# Designing a minibinder for a Corynebacterium AAA+ ATPase domain-containing protein

Target sequence: MMFIQRVDVDAQAAPPWAVETPAIAHVAEFGFAFRRPITVITGGNGVGKSTLLEGMARAWGFTLEGGTWGVEKAGAHDPLYGVLTLTTGPRAKAGYFLRGETHTRITEFGGRSHGESILELTSRLIPNALYLLDEPESGLSPVAQMALLAQLHALGEVGAQVVVVTHSPIVAAIPGAEIVEISDDGVERNLAAEDTLAFRATRDFLADPHGIAEFMADWAEGEFG

Starting minibinder: MEKYKDLIDELLEVQLDALRNKIESLEENSEETIKLRKILEEIEGKTWDEVIKYFEERVTEEDEVLQNQYFAFNSVYEAIKKFLAKNQ

A model of the two together, with the target as the first chain:
């Protein structure tokens, strides 16, 4: 049973710039119902993934404890405050919200560029908890991302709900997760991991790394020829 | 089999590093820190199988610190075992 069952946004009350992102436009028009314990939200920059996740975190009430919530950056606003509504199920035993920026700052504050703050979170993994994770792969080697994948999968098996925004083809491949990809063309649900842009781009690069690297270098030079 | 040895060894080091970092983030003399240091002392230098055996012999419902560490290590270990079984 999901702790967050559904997200809705009041398009009339939301800032225009937010509604113009594909993520928020979709939720405002159709809502978004969660179907599996683990939801992966992937896609390019600027499509509204983090805006949606942060709005959910605020509406859920991440203001005092867990993860990095409760620290606001100077000048930052919650653009969806008061306009994003959650339909909730049972109470979660605990909740954690990880912001990508705060994740990096906490790691650097505590011990110079370790990049292990999310793995510290995983050592506190609690069944029946809600996890809202914004780019938890940041600062992790590919092997560490594989460990994270295994731990998030195991969490879903023991009653946690995980919503993860990611650019990583490794994190996006969590077994049993619903994969949601957001692009300028809209929101596509229930993708296979290998169909995501992140996966396809990585696979294509690894199949011909020198050829693609040379092409991208020549492309940049050709712009000003 | 052995073509994945480096990956499997590195996964264990990732889990050990996570434990080390958790210890560094906590109050030096807290009960949790003392327990975590003991766990680290007992499992450093061991194989995956030996690490999991250490946990299985000691985990109880009353020891939340040990349970959390067991969950963290075992979730990766079980994924490795499933992967190796499928690729035999």
């Amino acid at each position: 049973m999901m702790f967050i069952q559904r997200v809705d946004v009041d398009a009339q009350a939301a800032p225009p710039w937010a509604v113009e992102t594909p993520a928020i436009a979709h939720v405002a028009e159709f809502g978004f119902a969660f179907r599996r314990p683990i939801t992966v939200i992937t896609g390019g920059n600027g499509v509204g993934k983090s805006t949606l996740l942060e709005g959910m975190a605020r509406a859920w009430g991440f203001t005092l404890e867990g993860g990095t919530w409760g620290v606001e950056k100077a000048g930052a606003h919650d653009p969806l405050y008061g306009v994003l509504t959650l339909t909730t199920g049972p109470r979660a035993k605990a909740g954690y919200f990880l912001r990508g920026e705060t994740h990096t700052r906490i790691t650097e504050f505590g011990g110079r560029s370790h990049g292990e703050s999310i793995l510290e979170l995983t050592s506190r993994l609690i069944p029946n908890a809600l996890y809202l994770l914004d780019e938890p792969e940041s600062g992790l080697s590919p092997v560490a991302q594989m460990a994270l994948l295994a731990q998030l999968h195991a969490l879903g098996e023991v009653g946690a709900q995980v919503v993860v925004v990611t650019h990583s083809p490794i994190v996006a491949a969590i077994p049993g997760a619903e994969i949601v990809e957001i692009s300028d063309d809209g929101v596509e649900r229930n993708l296979a991991a290998e169909d995501t842009l992140a996966f396809r781009a990585t696979r294509d690069f690894l199949a011909d790394p020198h050829g693609i690297a040379e092409f991208m270098a020549d492309w940049a030079e050709g712009e000003f020829g | 089999m052995e073509k994945y040895k480096d990956l499997i060894d590195e996964l264990l080091e990732v889990q050990l590093d996570a434990l080390r970092n958790k210890i560094e983030s906590l109050e030096e003399n807290s009960e949790e820190t003392i327990k975590l240091r003991k766990i680290l002392e007992e499992i450093e230098g061991k194989t995956w199988d030996e690490v999991i055996k250490y946990f299985e012999e000691r985990v109880t419902e009353e020891d939340e610190v040990l349970q959390n560490q067991y969950f963290a290590f075992n979730s990766v270990y079980e994924a490795i075992k499933k992967f190796l079984a499928k690729n035999q």

Every structure here is a computed model of target and binder together, and every binding outcome is a prediction rather than a measurement.

## L7E + E10D

Q: What does L7E + E10D do to the first helix of the starting binder?

A: The pair is predicted to weaken binding greatly. Binder L7 and E10 both rest against V143, on a target helix. D10 keeps that contact, but E7 finds no lasting partner. Trading a greasy leucine for a charge beside valine is the likely cost, though the replacements are not separated. The starting design remains the incumbent, the best so far.

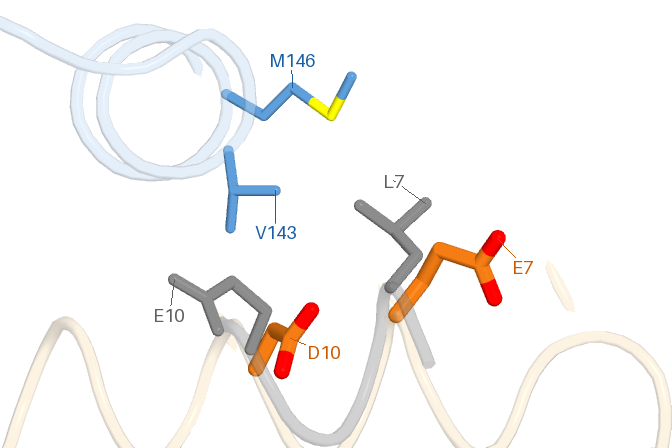
L7E + E10D near target V143 and M146, with old side chains in gray, new ones in orange and target residues in blue. Throughout, dashed lines are the polar contacts of just the one model drawn; the description keeps to bonds found in a majority of the models.

## N21K + E62D

Q: How does the binder respond to N21K + E62D, in helix 1 and a loop?

A: This design is predicted to bind better, and it becomes the incumbent. Neither original residue holds on to the target. Afterward, K21 only grazes target G115, and D62 stays out of contact.

The larger changes happen elsewhere. Binder K22 now lies against target E120, while binder N68 meets target R124 and hydrogen bonds to the backbone of target L125. Hydrogen bonds from binder Q15 to target Q151 and from binder K22 to target S123 disappear. The benefit may be indirect, and neither replacement can claim it alone.

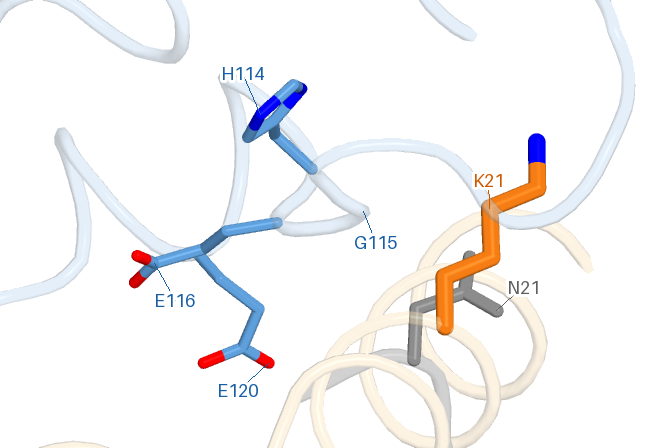
N21K with target H114, G115, E116 and E120.

## V14Y + F71V

Q: What comes of V14Y + F71V, which enlarges one side chain and shrinks another?

A: Predicted binding falls steeply, and the model cannot place the binder reliably. In the incumbent, V14 on helix 1 fits against target V143 and A144, while F71 on helix 4 covers target S123, L125, A154 and L155. Tyrosine may crowd the first site, and valine may leave the second underfilled. Either could explain the loss.

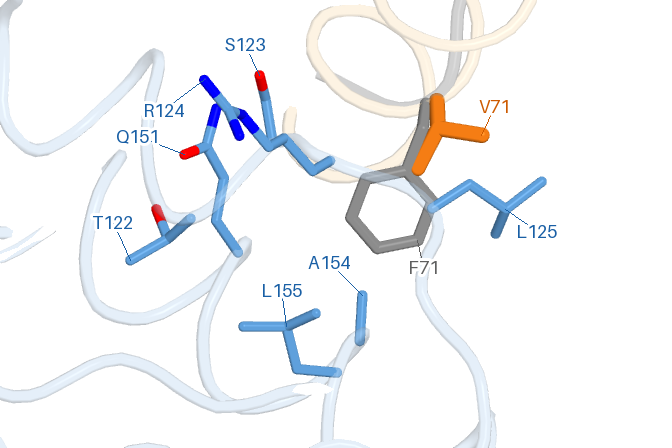
F71V laid onto the incumbent's pose, with target S123, L125, A154 and L155.

## E10W

Q: How does E10W fare in helix 1?

A: It is far inferior by the score. Binder E10 lies against target V143, so a hydrophobic replacement might seem suitable, yet the tryptophan design has no dependable docking position. The rigid ring may be too bulky, or the charge may matter; the contacts do not settle it.

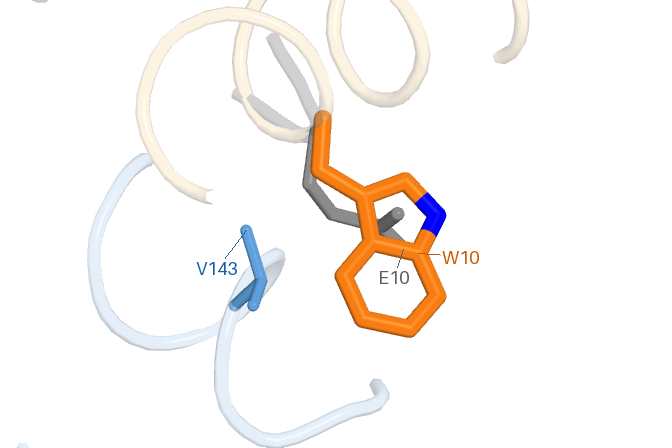
E10W laid onto the incumbent's pose, beside target V143.

## L19Q + F71H

Q: What happens with the more polar side chains of L19Q + F71H?

A: They are predicted to diminish binding sharply, leaving the binder's placement uncertain. Binder L19, in helix 1, only brushes target E120, whereas binder F71 covers a largely nonpolar patch. Histidine keeps a ring but brings polar nitrogens toward target L125 and L155. That makes F71H the likelier culprit, although L19Q could contribute.

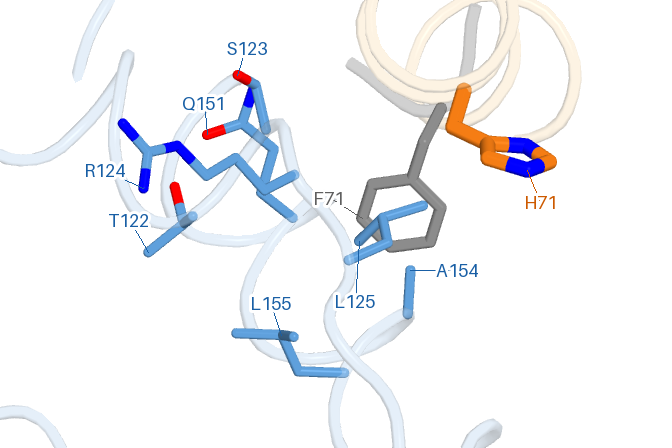
F71H among target S123, L125, A154 and L155.

## N68S + A79K

Q: What is the effect of N68S + A79K, both on helix 4?

A: The design is predicted to bind much worse, and no convincing complex emerges. Binder N68 leans on target R124 and hydrogen bonds to the L125 backbone, which a shorter serine may not reach. Binder A79 skims target A150, where lysine would bring a long, charged chain up to a small nonpolar residue. The blame cannot be divided.

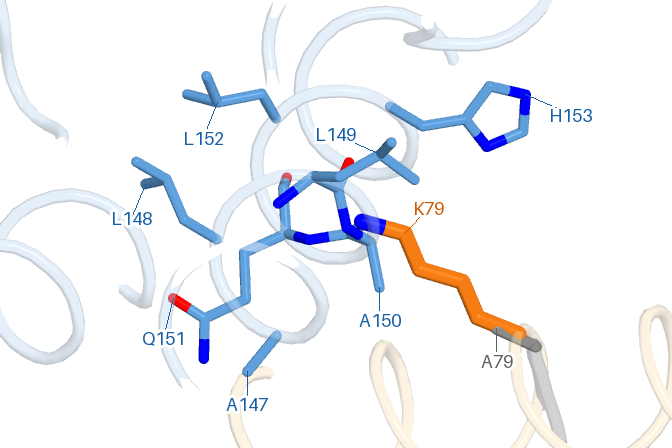
A79K laid onto the incumbent's pose, near target A147, A150 and Q151.

## K22E

Q: What follows from reversing a charge in helix 1 with K22E?

A: Predicted binding is about unchanged, and the incumbent stays. Binder K22 forms salt bridges with target E116 and E120, but also sits near the positive target R124. E22 gives up those bridges, still touches E120, and hydrogen bonds to target T122 and the S123 backbone.

The binder shifts as well: its Q15 regains a hydrogen bond to target Q151 and its F71 reaches target V158, while its N68 lets go of the target loop. These exchanges seem to cancel, suggesting that the salt bridges are dispensable.

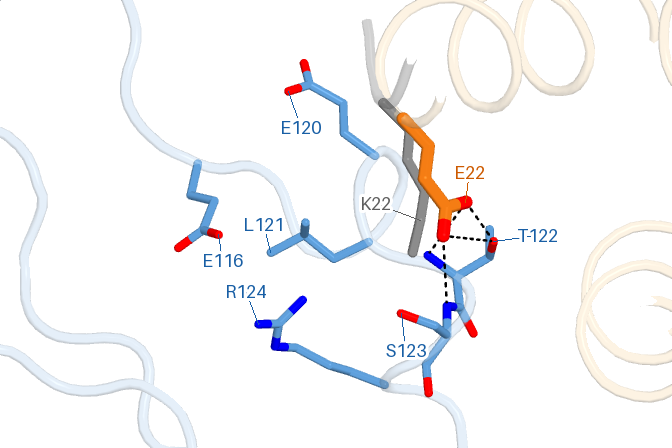
K22E with target E116, E120, T122, S123 and R124.

## F71Y

Q: What does the added hydroxyl of F71Y do on helix 4?

A: It is predicted to weaken binding severely, and the model loses any trustworthy arrangement of the pair. This replacement tests binder position 71 alone. Phenylalanine lies against target L125, A154 and L155, whose side chains offer a hydroxyl no hydrogen-bond partner. The site appears sensitive to added polarity, added length or both.

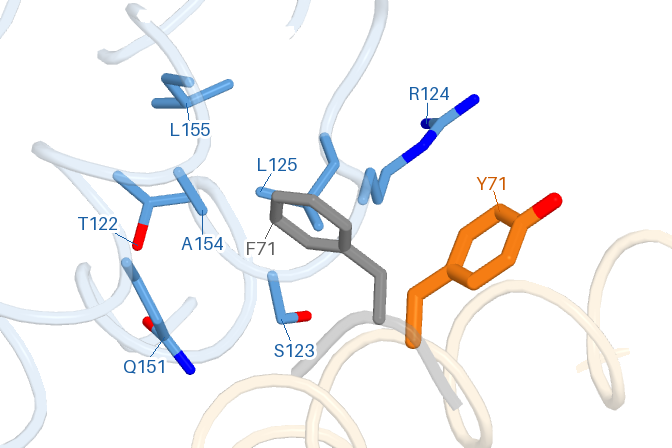
F71Y among target S123, L125, A154 and L155.

## V14T + A72S

Q: How does V14T + A72S, with a new hydroxyl on each of helices 1 and 4, compare?

A: By the score, it is inferior. Threonine resembles valine in shape, but binder T14 keeps target A144 and loses V143. Binder S72 retains alanine's contact with target S123 and adds a hydrogen bond to target Q151, while binder F71 picks up target R124. The gains apparently fail to repay the lost hydrophobic contact, though neither replacement is tested alone.

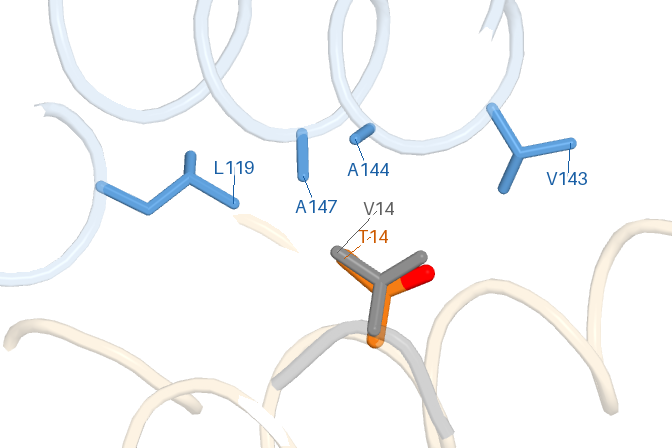
V14T with target L119, V143, A144 and A147.

## L11K + K22R

Q: Where does L11K + K22R, both in helix 1, leave the binder?

A: It is predicted to bind far worse, with no well-defined position on the target. Binder L11 nestles against target V143 and A147, where a lysine would probably have to bury its charge without a partner. Arginine preserves the positive charge of binder K22 near target E116 and E120. L11K looks the harsher change, but this design alone cannot prove it.

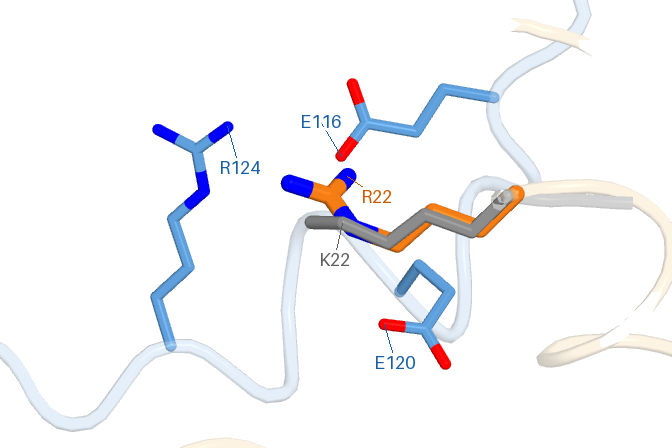
K22R laid onto the incumbent's pose, with target E116, E120 and R124.

## N68D

Q: What does swapping amide for acid with N68D do on helix 4?

A: The swap is predicted to diminish binding. Like asparagine, binder D68 touches target R124 and hydrogen bonds to the backbone of target L125, so the contacts do not explain the drop. No salt bridge with R124 appears, and partly burying a charge may cost more than it returns.

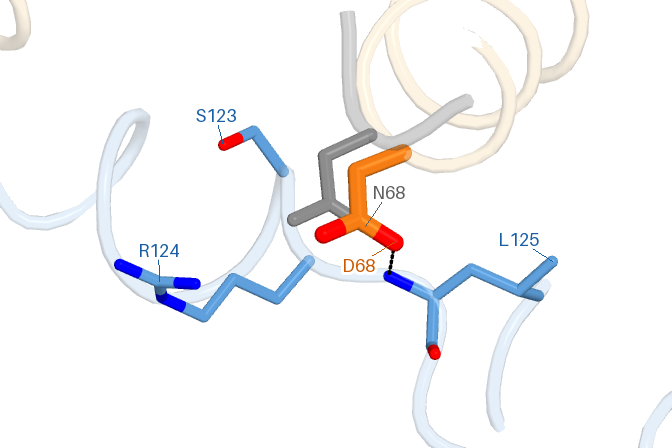
N68D beside target S123, R124 and L125.

## A18R + S75D

Q: What results from introducing charges with A18R + S75D?

A: The design is far inferior by the score, and its binding mode is unresolved. Binder A18, in helix 1, sits against target L119, and binder S75, in helix 4, against target Q151. Both are small residues facing uncharged partners, so either larger, charged replacement could plausibly push the surfaces apart.

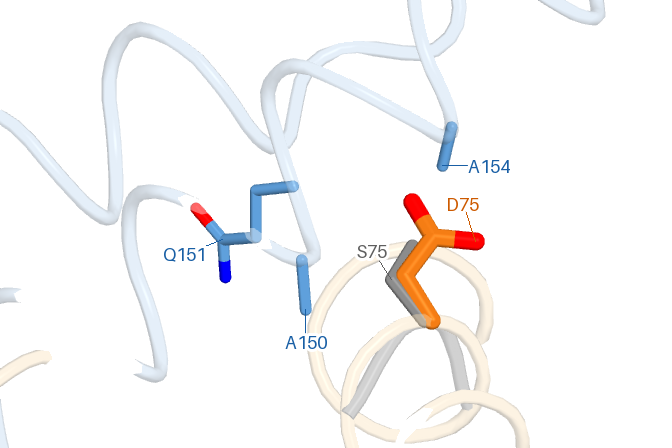
S75D laid onto the incumbent's pose, with target A150, Q151 and A154.

## K22R

Q: How does K22R behave on its own?

A: It is predicted to boost binding greatly, and it joins N21K + E62D in the new incumbent. Lysine's salt bridges to target E116 and E120 give way to a broader fit: binder R22 lies along target L119, E120 and S123 and hydrogen bonds to S123, though it remains near the like-charged R124.

Binder K21 also gains target L119, and binder F71 reaches target V158. Some contacts go, including the hydrogen bond from binder N68 to target L125. Since charge reversal here made little difference, arginine's reach and flat, hydrogen-bonding tip probably matter more than its charge. This also points to L11K as the problem in L11K + K22R.

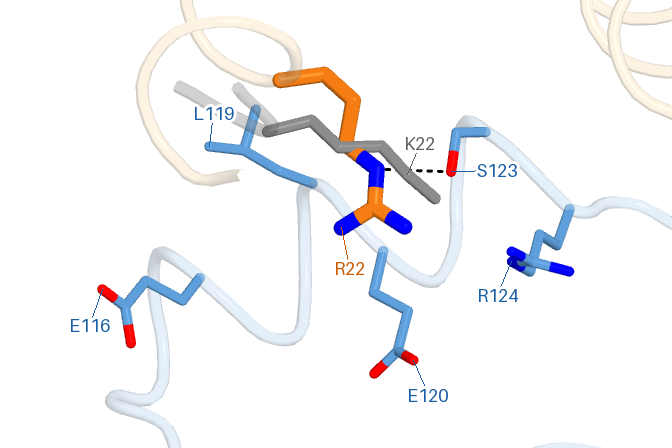
K22R with target E116, L119, E120, S123 and R124.

## Q15W

Q: What does Q15W do in the middle of helix 1?

A: Tryptophan is predicted to weaken binding substantially. Binder Q15 only lightly meets target A147 and Q151, while W15 presses against target L119 and Q151. However, binder K21 and R22 both lose L119, and R22 trades its hydrogen bond to target S123 for a salt bridge with target E116. The ring seems to gain its own contacts at its neighbors' expense.

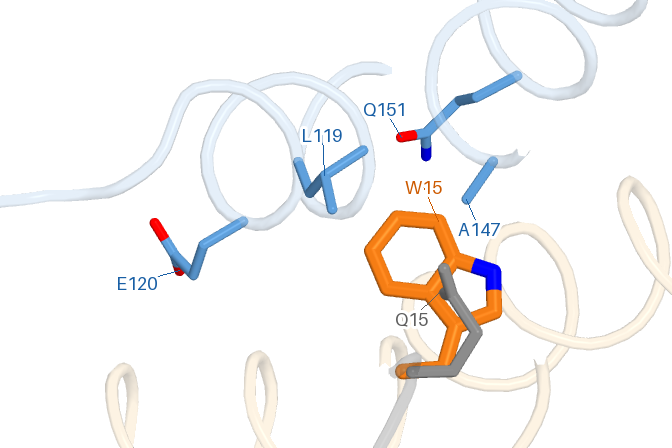
Q15W with target L119, E120, A147 and Q151.

## Q15F

Q: And what about a smaller ring, with Q15F?

A: This design is also predicted to bind much worse. Binder F15 sits more firmly on target A147 and Q151 than glutamine does, and binder Q69 gains a hydrogen bond to target E120. Yet binder K21 and R22 again leave target L119, and R22 again exchanges its hydrogen bond to target S123 for the E116 salt bridge. The repetition suggests that aromatic bulk here disturbs the fit around R22.

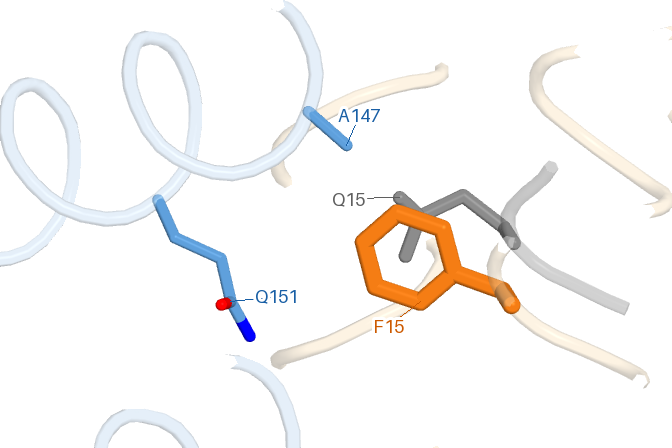
Q15F beside target A147 and Q151.

## V76I

Q: How does the extra carbon of V76I play out on helix 4?

A: The design is roughly level by the score, so the incumbent keeps its valine. Binder V76 touches target A147, and I76 holds that contact while extending to target Q151. There seems to be room for a slightly larger hydrophobic residue, but little reward.

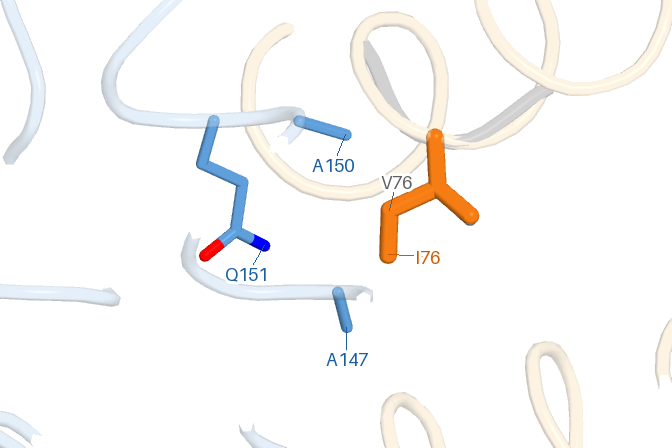
V76I with target A147, A150 and Q151.

## F71L + A79W

Q: What happens when F71L + A79W redistributes bulk along helix 4?

A: The pair is predicted to diminish binding heavily. Binder F71 spans target L125, A154, L155 and V158, but L71 retains only L125. Binder W79 lies on target L149 and A150, where alanine hardly reached. Meanwhile, binder V14 loses target V143, and binder R22 loses its close fit to target L119 and E120. Leucine may underfill its site, or tryptophan may pry the binder out of position.

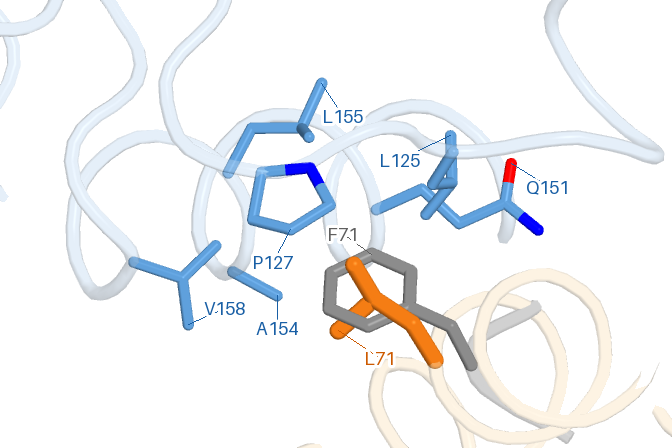
F71L with target L125, A154, L155 and V158.

## What the target wants

The best design overall carries N21K + K22R + E62D. It is predicted to bind far better than the start, and its interface is modeled with confidence.

Final sequence: MEKYKDLIDELLEVQLDALRKRIESLEENSEETIKLRKILEEIEGKTWDEVIKYFEERVTEDDEVLQNQYFAFNSVYEAIKKFLAKNQ

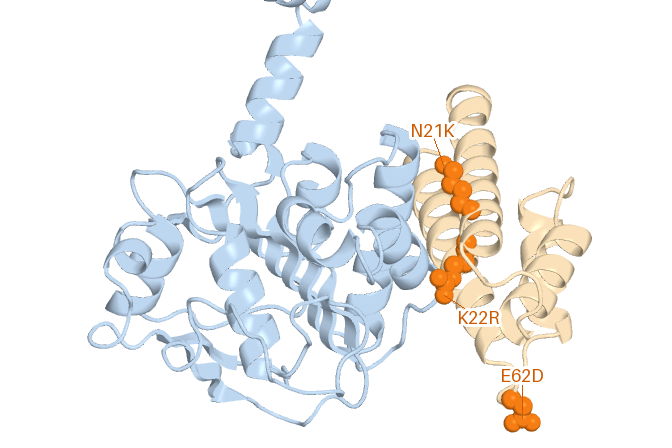
The final complex, with the target in pale blue, the binder in pale orange and side chains that differ from the start as orange spheres.

The predictions favor nonpolar side chains at binder L7, L11 and V14, covering target V143, A144 and A147, with binder E10 alongside. On helix 4, they favor phenylalanine at 71 against target L125, A154, L155 and V158. Every design that replaces it fares far worse, though only tyrosine is tested alone. Binder A72, whose backbone hydrogen bonds to target Q151, and S75 are probably best kept small, while position 76 accepts valine or isoleucine.

Around target L119, E120 and S123, the models prefer arginine at binder position 22, with K21 beside it. Target R124 is met by binder N68, where the neutral amide is favored over the acid, and by a salt bridge from binder E32 in helix 2.

The predictions argue against charges on the nonpolar patches, tryptophan at binder position 10 and aromatic rings at 15. A new contact seems worthwhile only when the surrounding fit survives it.